The target is the nicotinamide-nucleotide amidohydrolase PncC from Alphaproteobacteria bacterium MarineAlpha11_Bin1.

Target sequence: MIDKNVRTAAQVLIANCLEAGLMVTTVESCTGGLVAASLTEIPGSSAVLDRGFVTYTNEAKNELVDVPMKLFSKVGAVSEEVARAMAVGGIENSRADISVGITGVAGPGQSENKLAGLVHICAARKNTEVLHECCMFVGDRAAVRKASVLKAFELISRLL

Starting binder, the first parent: QNFPRDEVRYLEDFIARLERTDPASASKLAQVLDLAQNGLNYSREEYELTLQFIRQVFTENGNEEGLEIFARLLRQAYEQQLREEAQ

Predicted starting complex, target first:
């Protein structure tokens, strides 16, 4: 069952993107496709969502959205640099005007010596500065994933 | 990291008690304590967010002594990370 707060936020975002005439692409890791799925819950979302990438492995991030392999050994997949590269790669590999990249640790355990709940989210728009937020979300795996979806919507909205 | 045993035990005891009422926060604090003892790999922003989380949980539970201890141990671990990166 899709969370009602997420559905409401998705409705607002879809409406605003339609009004602006802008399309969105998602590049997801720890959220597993939930950002895209939440958007597709909204009737008419096909006019806004161009595509979603689920880049769960480092190789998938490289192959699907051109994240440089060297970043993973230098800074790790859970990093601002990788989230930024994911968002930019989403723009370059889609027809969207705005792309959001999400990489982090949903939990319950740590990953890359980083705490569960630590999530980097970037949103990119063509010819605009990339927005980044480093988040420390509370709660369990489901709560962290839900909070990441809502933050992604917020960052997309800030670029409209 | 050579943290004083009594301080680590104090934090572990608090975390064990917290697990009964807020198991998600307790699990996360245990992870932070483990990472601080075994070495951090944090950006400054990640360090500051982790410290903010610690402050929130300890303040909500009225444990100012635990907050002071944990914040100091985390800062020591972060400073050690920075020294090692400078070499």
């Amino acid at each position: 069952m899709i969370d009602k707060n997420v559905r409401t936020a998705a409705q607002v975002l879809i409406a605003n993107c339609l009004e602006a005439g802008l399309m969105v692409t998602t590049v997801e890791s720890c959220t597993g496709g939930l950002v895209a799925a939440s958007l597709t819950e909204i009737p008419g979302s096909s006019a806004v969502l161009d595509r979603g990438f689920v880049t769960y492995t480092n190789e998938a991030k490289n192959e699907l959205v051109d994240v440089p392999m060297k970043l993973f050994s230098k800074v790790g997949a859970v990093s601002e640099e990788v989230a930024r590269a994911m968002a930019v790669g989403g723009i370059e590999n889609s027809r969207a005007d705005i792309s959001v990249g999400i990489t982090g640790v949903a939990g319950p355990g740590q990953s890359e010596n980083k705490l569960a709940g630590l999530v980097h989210i970037c949103a990119a728009r063509k010819n605009t500065e990339v927005l980044h937020e480093c988040c420390m979300f509370v709660g369990d795996r489901a709560a962290v994933r839900k909070a990441s979806v809502l933050k992604a919507f917020e960052l997309i909205s800030r670029l409209l | 990291q050579n943290f004083p045993r009594d301080e680590v035990r104090y934090l572990e005891d608090f975390i064990a008690r917290l697990e009964r009422t807020d198991p998600a926060s307790a699990s996360k604090l245990a992870q932070v304590l483990d990472l601080a003892q075994n070495g951090l790999n944090y950006s400054r922003e990640e360090y500051e967010l982790t410290l903010q989380f610690i402050r929130q949980v300890f303040t909500e539970n009225g444990n100012e002594e635990g907050l002071e201890i944990f914040a100091r141990l985390l800062r020591q671990a972060y400073e050690q990370q920075l020294r090692e990166e400078a070499q």

Every structure and every binding effect described here is computed, not measured; the effects are plausible, but they remain predictions.

## Candidate 1: Q31->H

A change is made to the binder: Q31->H. Q31 sits on helix 2, facing the target's loop segments around P108 and A116. In the parent, its side chain hydrogen-bonds to the backbone of both of those target residues. The predicted outcome for binding is a decline, so the parent stays as it is.

The model does not settle on a placement for H31, so no new contacts can be read with any trust. Histidine is also polar, but it has a ring where glutamine has a flexible amide. A likely reason for the loss is that the ring cannot replace glutamine's two backbone hydrogen bonds.

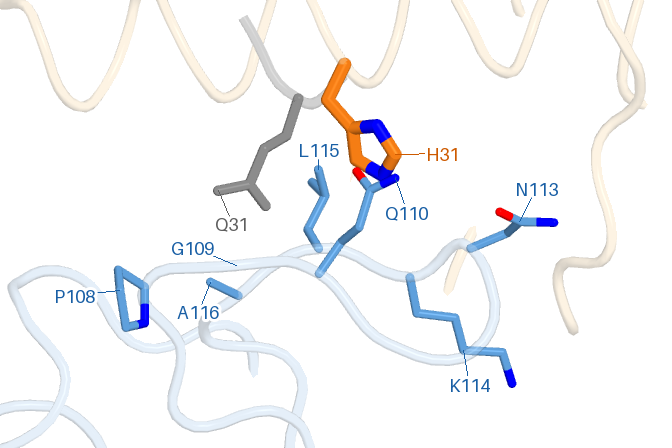
Q31->H in close-up, with the old side chain in gray, the new one in orange and the target's residues, including P108, Q110 and A116, in blue. Each close-up shows one of several predicted models, with close polar atoms joined by dashes; only those that persist from model to model count as bonds in the text.

## Candidate 2: K28->Q

The next mutation is also on helix 2, one turn before Q31. In the parent, the binder's K28 packs against the target's L115, and its side chain hydrogen-bonds to the backbone of A116 and F137. Where K28->Q is made, the binder's predicted affinity climbs, and by a large margin. This candidate becomes the new parent, so position 28 is now glutamine.

Q28 keeps the hydrogen bonds to the backbone of A116 and F137 and adds one to the backbone of G139, while the packing on L115 is no longer seen. Elsewhere, the binder's Q31 now packs on the target's Q110, D34 hydrogen-bonds to Q110, and F53 packs on M136. Glutamine is polar but uncharged, which probably suits a spot where the partners are neutral backbone groups.

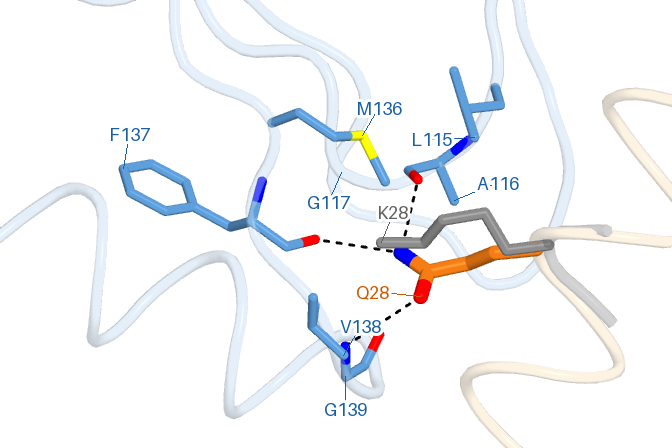
K28->Q in close-up, with the target's L115, A116, F137 and G139 among the residues drawn.

## Candidate 3: E45->R

E45 lies near the start of the binder's helix 3. In the parent it packs on the target's C134, and it also sits close to the target's E80, a residue of the same negative charge. The mutation reverses the charge at this position. The E45->R variant probably binds about as strongly as the parent, which is kept.

R45 still packs on C134. The like-charge pairing with E80 is gone, but no salt bridge to E80 appears in its place. The inference is that the charge here has little influence, perhaps because E80 is near without being firmly engaged.

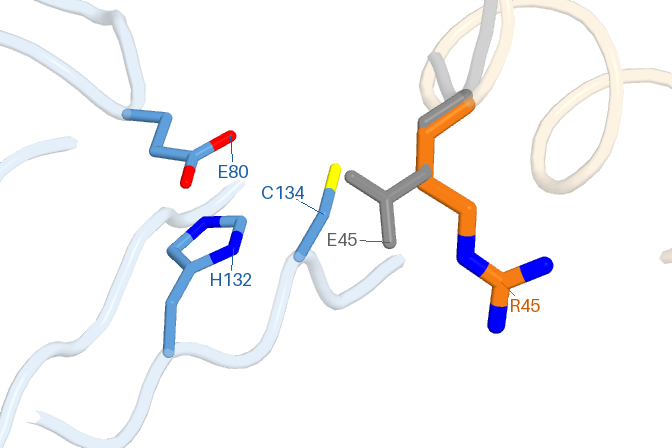
E45->R in close-up, with the target's E80, H132 and C134.

## Candidate 4: D6->S

D6 is on helix 1 of the binder, away from the interface, and has no steady contact with the target. The mutation swaps a charged side chain for a small, neutral, polar one. In the prediction, D6->S renders the binder neither more nor less potent at binding the target, and the parent is unchanged.

S6 has no steady target contact either. A residue that does not touch the target before or after the swap has little direct way to affect binding, which fits the result.

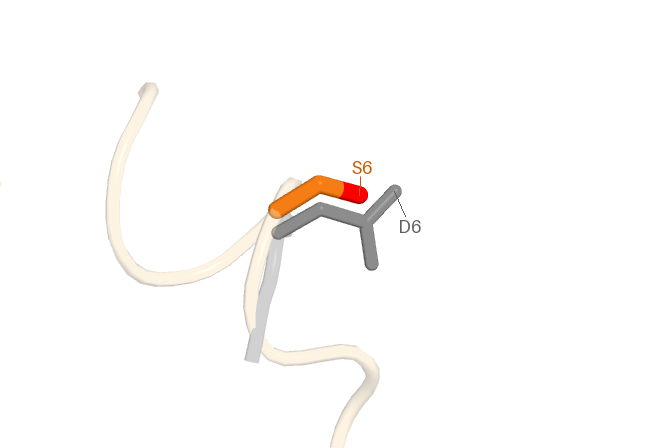
D6->S in close-up, with no target residue near enough to be drawn.

## Candidate 5: Q28->L

Position 28 comes up again, this time with the parent's glutamine as the starting point. Q28 hydrogen-bonds to the backbone of the target's A116, F137 and G139. Leucine is similar in size but has no polar group to offer. With Q28->L, binding is predicted to weaken, so Q28 stays.

L28 packs on the target's L115 and V138 instead, and all three backbone hydrogen bonds are lost. The surroundings shift too. The binder's Q31 now packs on L115, N41 hydrogen-bonds to the backbone of E112, and L49 packs on M136. In exchange, A24 loses G139, V32 loses L115 and F53 loses V138. The likely reason for the decline is that greasy contact does not repay the lost hydrogen bonds.

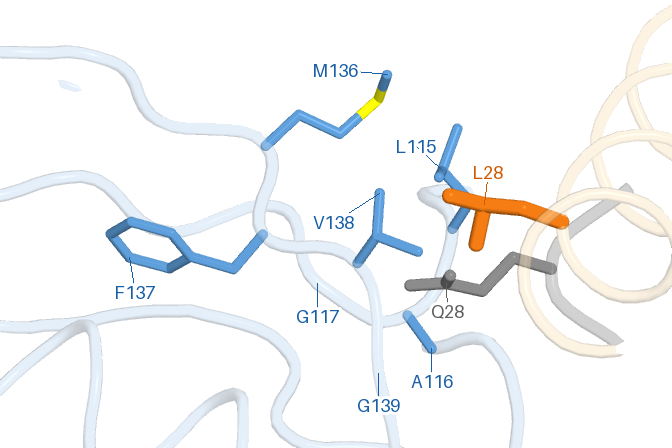
Q28->L in close-up, with the target's L115, A116, F137, V138 and G139 among the residues drawn.

## Candidate 6: Y42->L

A change is made to the binder: Y42->L. Y42 sits in the loop that leads from helix 2 to helix 3, where it packs on the target's K114. The mutation trades a large aromatic side chain bearing a hydroxyl for a smaller, purely aliphatic one. The predicted outcome for binding is an improvement, clear but not as large as that of K28->Q. The new parent therefore carries both Q28 and L42.

L42 packs on K114, just as Y42 did. The listed contacts are the same before and after, so they do not explain the gain. It is safer to leave the cause open than to build a story on it.

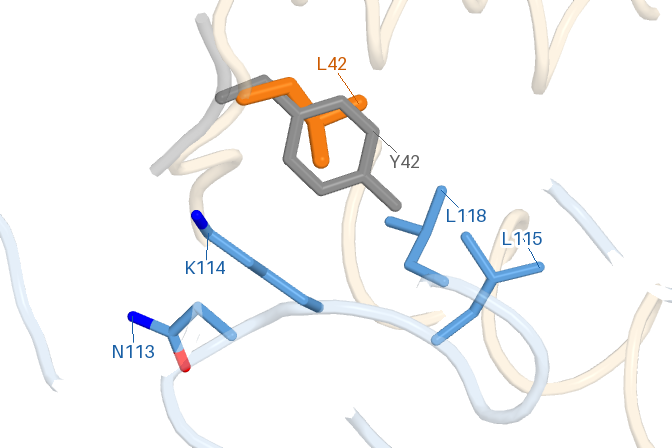
Y42->L in close-up, with the target's N113, K114, L115 and L118.

## Candidate 7: E45->R

The charge reversal at position 45 returns, now in a parent that has L42 in the nearby loop. E45 still packs on the target's C134 and still lies close to the like-charged E80. Where E45->R is made, this binder's predicted affinity is preserved, more or less, and E45 is retained.

R45 again packs on C134 and again makes no salt bridge with E80. The same mutation gives the same result in two different parents, which strengthens the inference that charge matters little at this position.

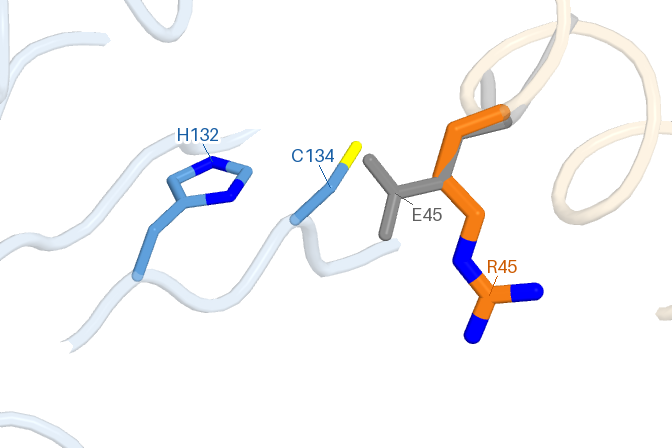
E45->R in close-up, made in the parent that carries L42, with the target's H132 and C134.

## Candidate 8: L49->V

L49 is one turn further along helix 3 than E45. It packs on the target's C134 and C135, two residues of a strand. Valine is also hydrophobic, but shorter. The L49->V variant probably binds about as strongly, and the parent does not change.

V49 keeps C134, gives up C135 and picks up M136. Around it, the binder's Q28 also packs on M136, Q31 packs on L115, and E46 packs on C134. The inference is that a modest loss of size is tolerated here as long as the side chain stays hydrophobic.

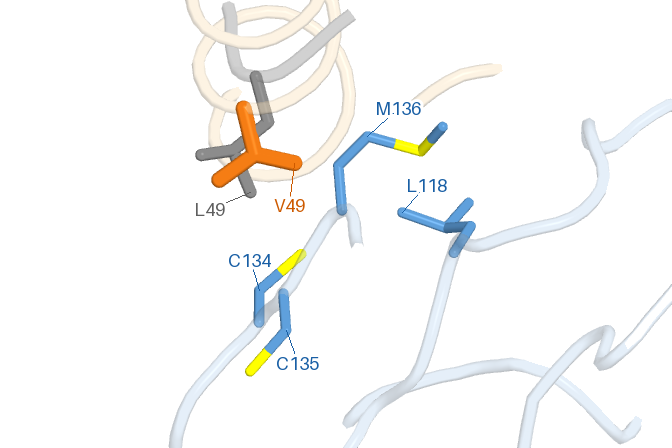
L49->V in close-up, with the target's L118, C134, C135 and M136.

## Candidate 9: E46->Y

E46, next to E45 on helix 3, is much busier than its neighbor. It forms a salt bridge with the target's K114, hydrogen-bonds to H120, and packs on K114, L118 and H120. The mutation replaces this acid with a bulky, neutral aromatic. In the prediction, E46->Y renders the binder far less potent at binding the target, and E46 stays.

The model finds no dependable position for Y46, so its contacts cannot be described. One thing is certain from the chemistry: neutral tyrosine cannot form a salt bridge with K114, and that loss probably accounts for part of the drop.

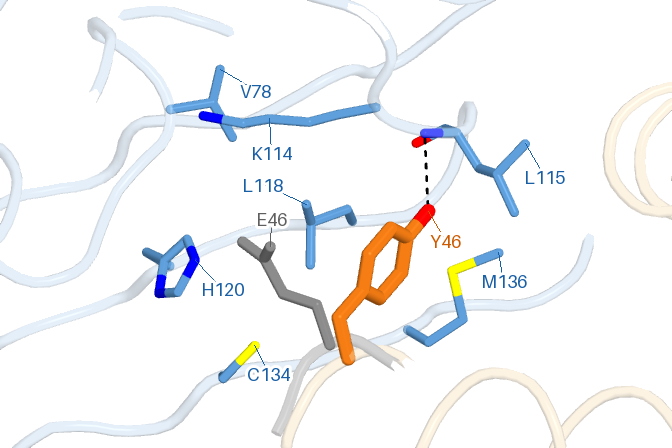
E46->Y in close-up, with the target's K114, L118 and H120 among the residues drawn.

## Candidate 10: L35->Q

L35 is on helix 2, a turn beyond Q31, and packs on four target residues: Q110, N113, K114 and L115. Glutamine is close to leucine in size but polar. With L35->Q, binding is predicted to weaken sharply, so the parent keeps L35.

Q35 does find polar partners. It hydrogen-bonds to the target's Q110 and to the backbone of N113, and it still packs on N113 and L115. The packing on K114 is gone. Since the new hydrogen bonds do not rescue the candidate, hydrophobic character is probably what counts at this position. This is the reverse of position 28, a short way back on the same helix.

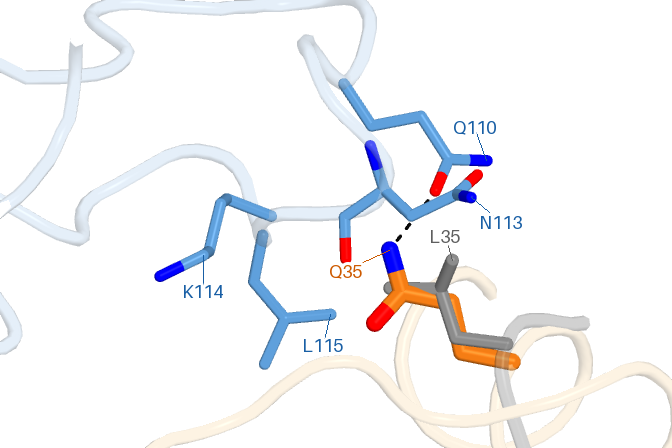
L35->Q in close-up, with the target's Q110, N113, K114 and L115.

## Candidate 11: E45->D

A change is made to the binder: E45->D. The parent's E45 packs on the target's C134, with like-charged E80 close by. Aspartate keeps the negative charge on a shorter side chain. The predicted outcome for binding is essentially no change, and E45 remains.

D45 has the same relationships as E45: it packs on C134 and sits near E80. With the contacts and the charge both preserved, a flat result is no surprise.

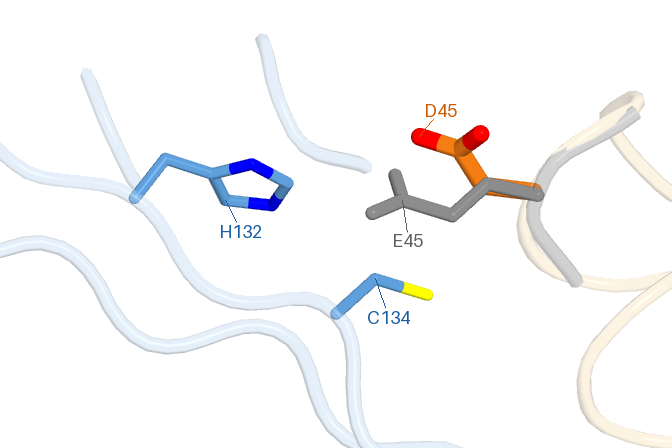
E45->D in close-up, with the target's H132 and C134.

## Candidate 12: Q28->V

Here the parent's Q28, with its hydrogen bonds to the backbone of the target's A116, F137 and G139, gives way to a short hydrophobic side chain. Where Q28->V is made, this binder's predicted affinity slips, and Q28 is kept.

V28 only grazes the target's L115, M136 and V138. L49 gains packing on M136, but the binder's A24 loses G139 and D140, and Q31 loses its hydrogen bond to the backbone of P108. As with leucine at this position, the likely reason is that a nonpolar side chain cannot satisfy the backbone groups that glutamine reaches.

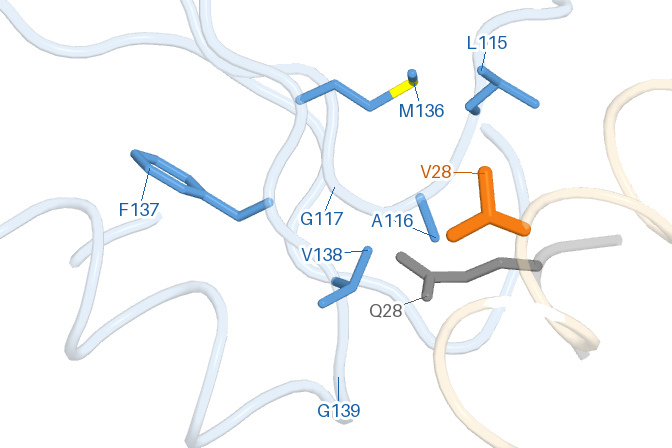
Q28->V in close-up, with the target's L115, A116, F137, V138 and G139 among the residues drawn.

## Candidate 13: L49->Y

Position 49 on helix 3 is changed again, this time to something larger. The parent's L49 packs on the target's C134 and C135. The L49->Y variant probably binds much less strongly, and L49 stays.

The model gives Y49 no reliable placement, so the contacts offer no direct explanation. Compared with valine, which is tolerated here, tyrosine is far bulkier and carries a hydroxyl. The inference is that the space beside this strand suits a compact aliphatic side chain better.

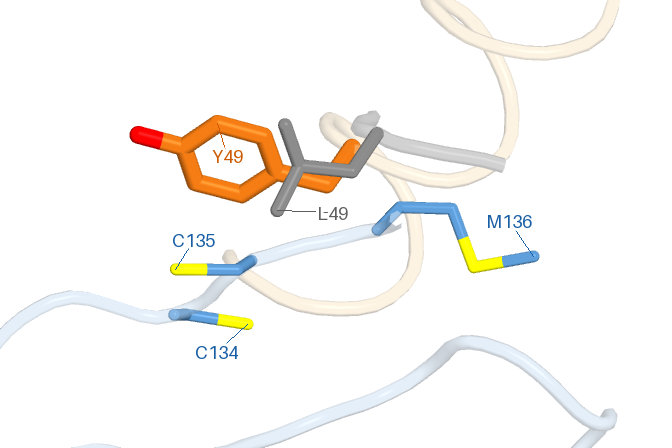
L49->Y in close-up, with the target's C134, C135 and M136.

## Candidate 14: E45->I

The parent's E45, packed on the target's C134 and close to E80, is replaced by a hydrophobic residue with no charge at all. In the prediction, E45->I renders the binder neither more nor less potent at binding the target, to within a small margin. The parent is unchanged.

I45 packs on C134, as every other side chain tried here does. Positive, negative or neutral, the side chain at position 45 seems to matter little, probably because that one contact is all it contributes.

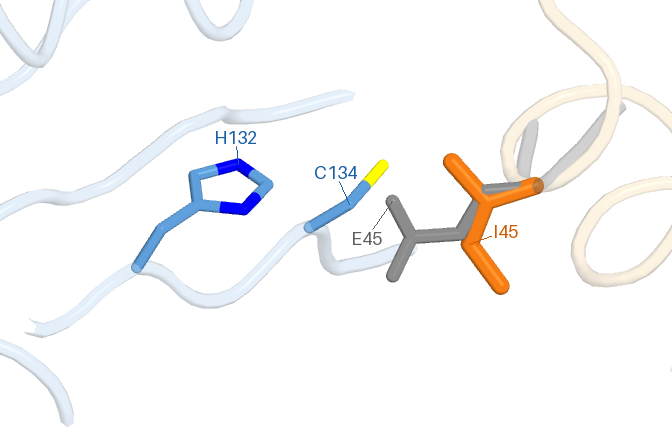
E45->I in close-up, with the target's H132 and C134.

## Candidate 15: F53->M

F53 is on helix 3, a turn past L49, and packs on the target's L115, M136 and V138. Methionine is also hydrophobic, but it is flexible and has no aromatic ring. With F53->M, binding is predicted to weaken greatly, and F53 is retained.

M53 holds on to M136 only, losing L115 and V138. The binder's Q28 also loses its hydrogen bond to the backbone of G139. The probable reason is that the slimmer methionine cannot cover all three target residues as the broad phenylalanine ring does.

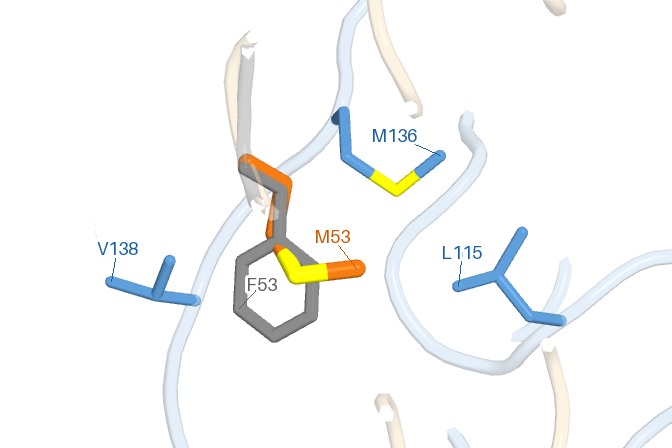
F53->M in close-up, with the target's L115, M136 and V138.

## Candidate 16: F53->N

A change is made to the binder: F53->N. The same phenylalanine, packed on the target's L115, M136 and V138, is now replaced by a small polar side chain. The predicted outcome for binding is a steep decline, and the parent stands.

N53 hydrogen-bonds to the backbone of M136 and packs on that residue, but it no longer reaches L115 or V138. L49 gains packing on M136, while A24 loses G139 and D140, and Q28 loses its hydrogen bond to the backbone of A116. One new hydrogen bond probably cannot make up for the lost hydrophobic surface.

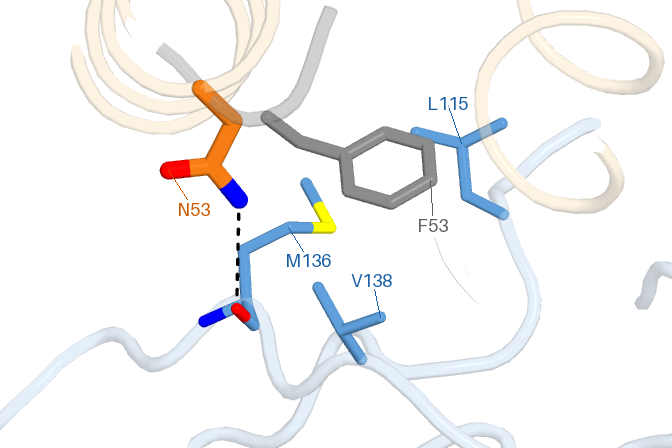
F53->N in close-up, with the target's L115, M136 and V138.

## The best design

The best design overall is the parent formed at candidate 6. It differs from the starting binder by two mutations, K28->Q/Y42->L, and is predicted to bind far better than the start.

Final binder sequence: QNFPRDEVRYLEDFIARLERTDPASASQLAQVLDLAQNGLNLSREEYELTLQFIRQVFTENGNEEGLEIFARLLRQAYEQQLREEAQ

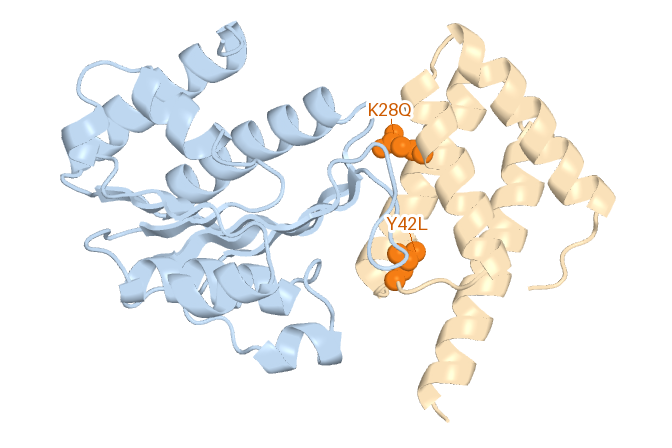
The whole final complex, with the target in pale blue, the binder in pale orange and the side chains that differ from the start shown as orange spheres.

## What this target wants from a binder

The predictions favor a binder that presents two helices with a clear division of labor. On helix 2, position 28 wants a neutral, polar side chain that can hydrogen-bond to the backbone of the target's A116, F137 and G139. Glutamine is modelled as better there than lysine, leucine or valine. Position 31 also favors glutamine, though histidine is the only alternative tried. Position 35 wants a hydrophobic residue against the target's Q110, N113, K114 and L115, and a polar replacement is costly even when it finds hydrogen bonds.

On helix 3, position 46 favors an acid that pairs with the target's K114, and position 53 favors phenylalanine over the target's L115, M136 and V138. Position 49 accepts leucine or valine beside C134, but not tyrosine. In the loop, leucine is predicted to be better than tyrosine at position 42, for reasons the contacts do not show.

Position 45 is free to vary among the residues tried, and position 6, away from the target, tolerates serine. What the predictions advise against is putting greasy side chains where the target offers backbone groups, polar ones where it offers a hydrophobic surface, and bulky aromatics in place of E46 or L49.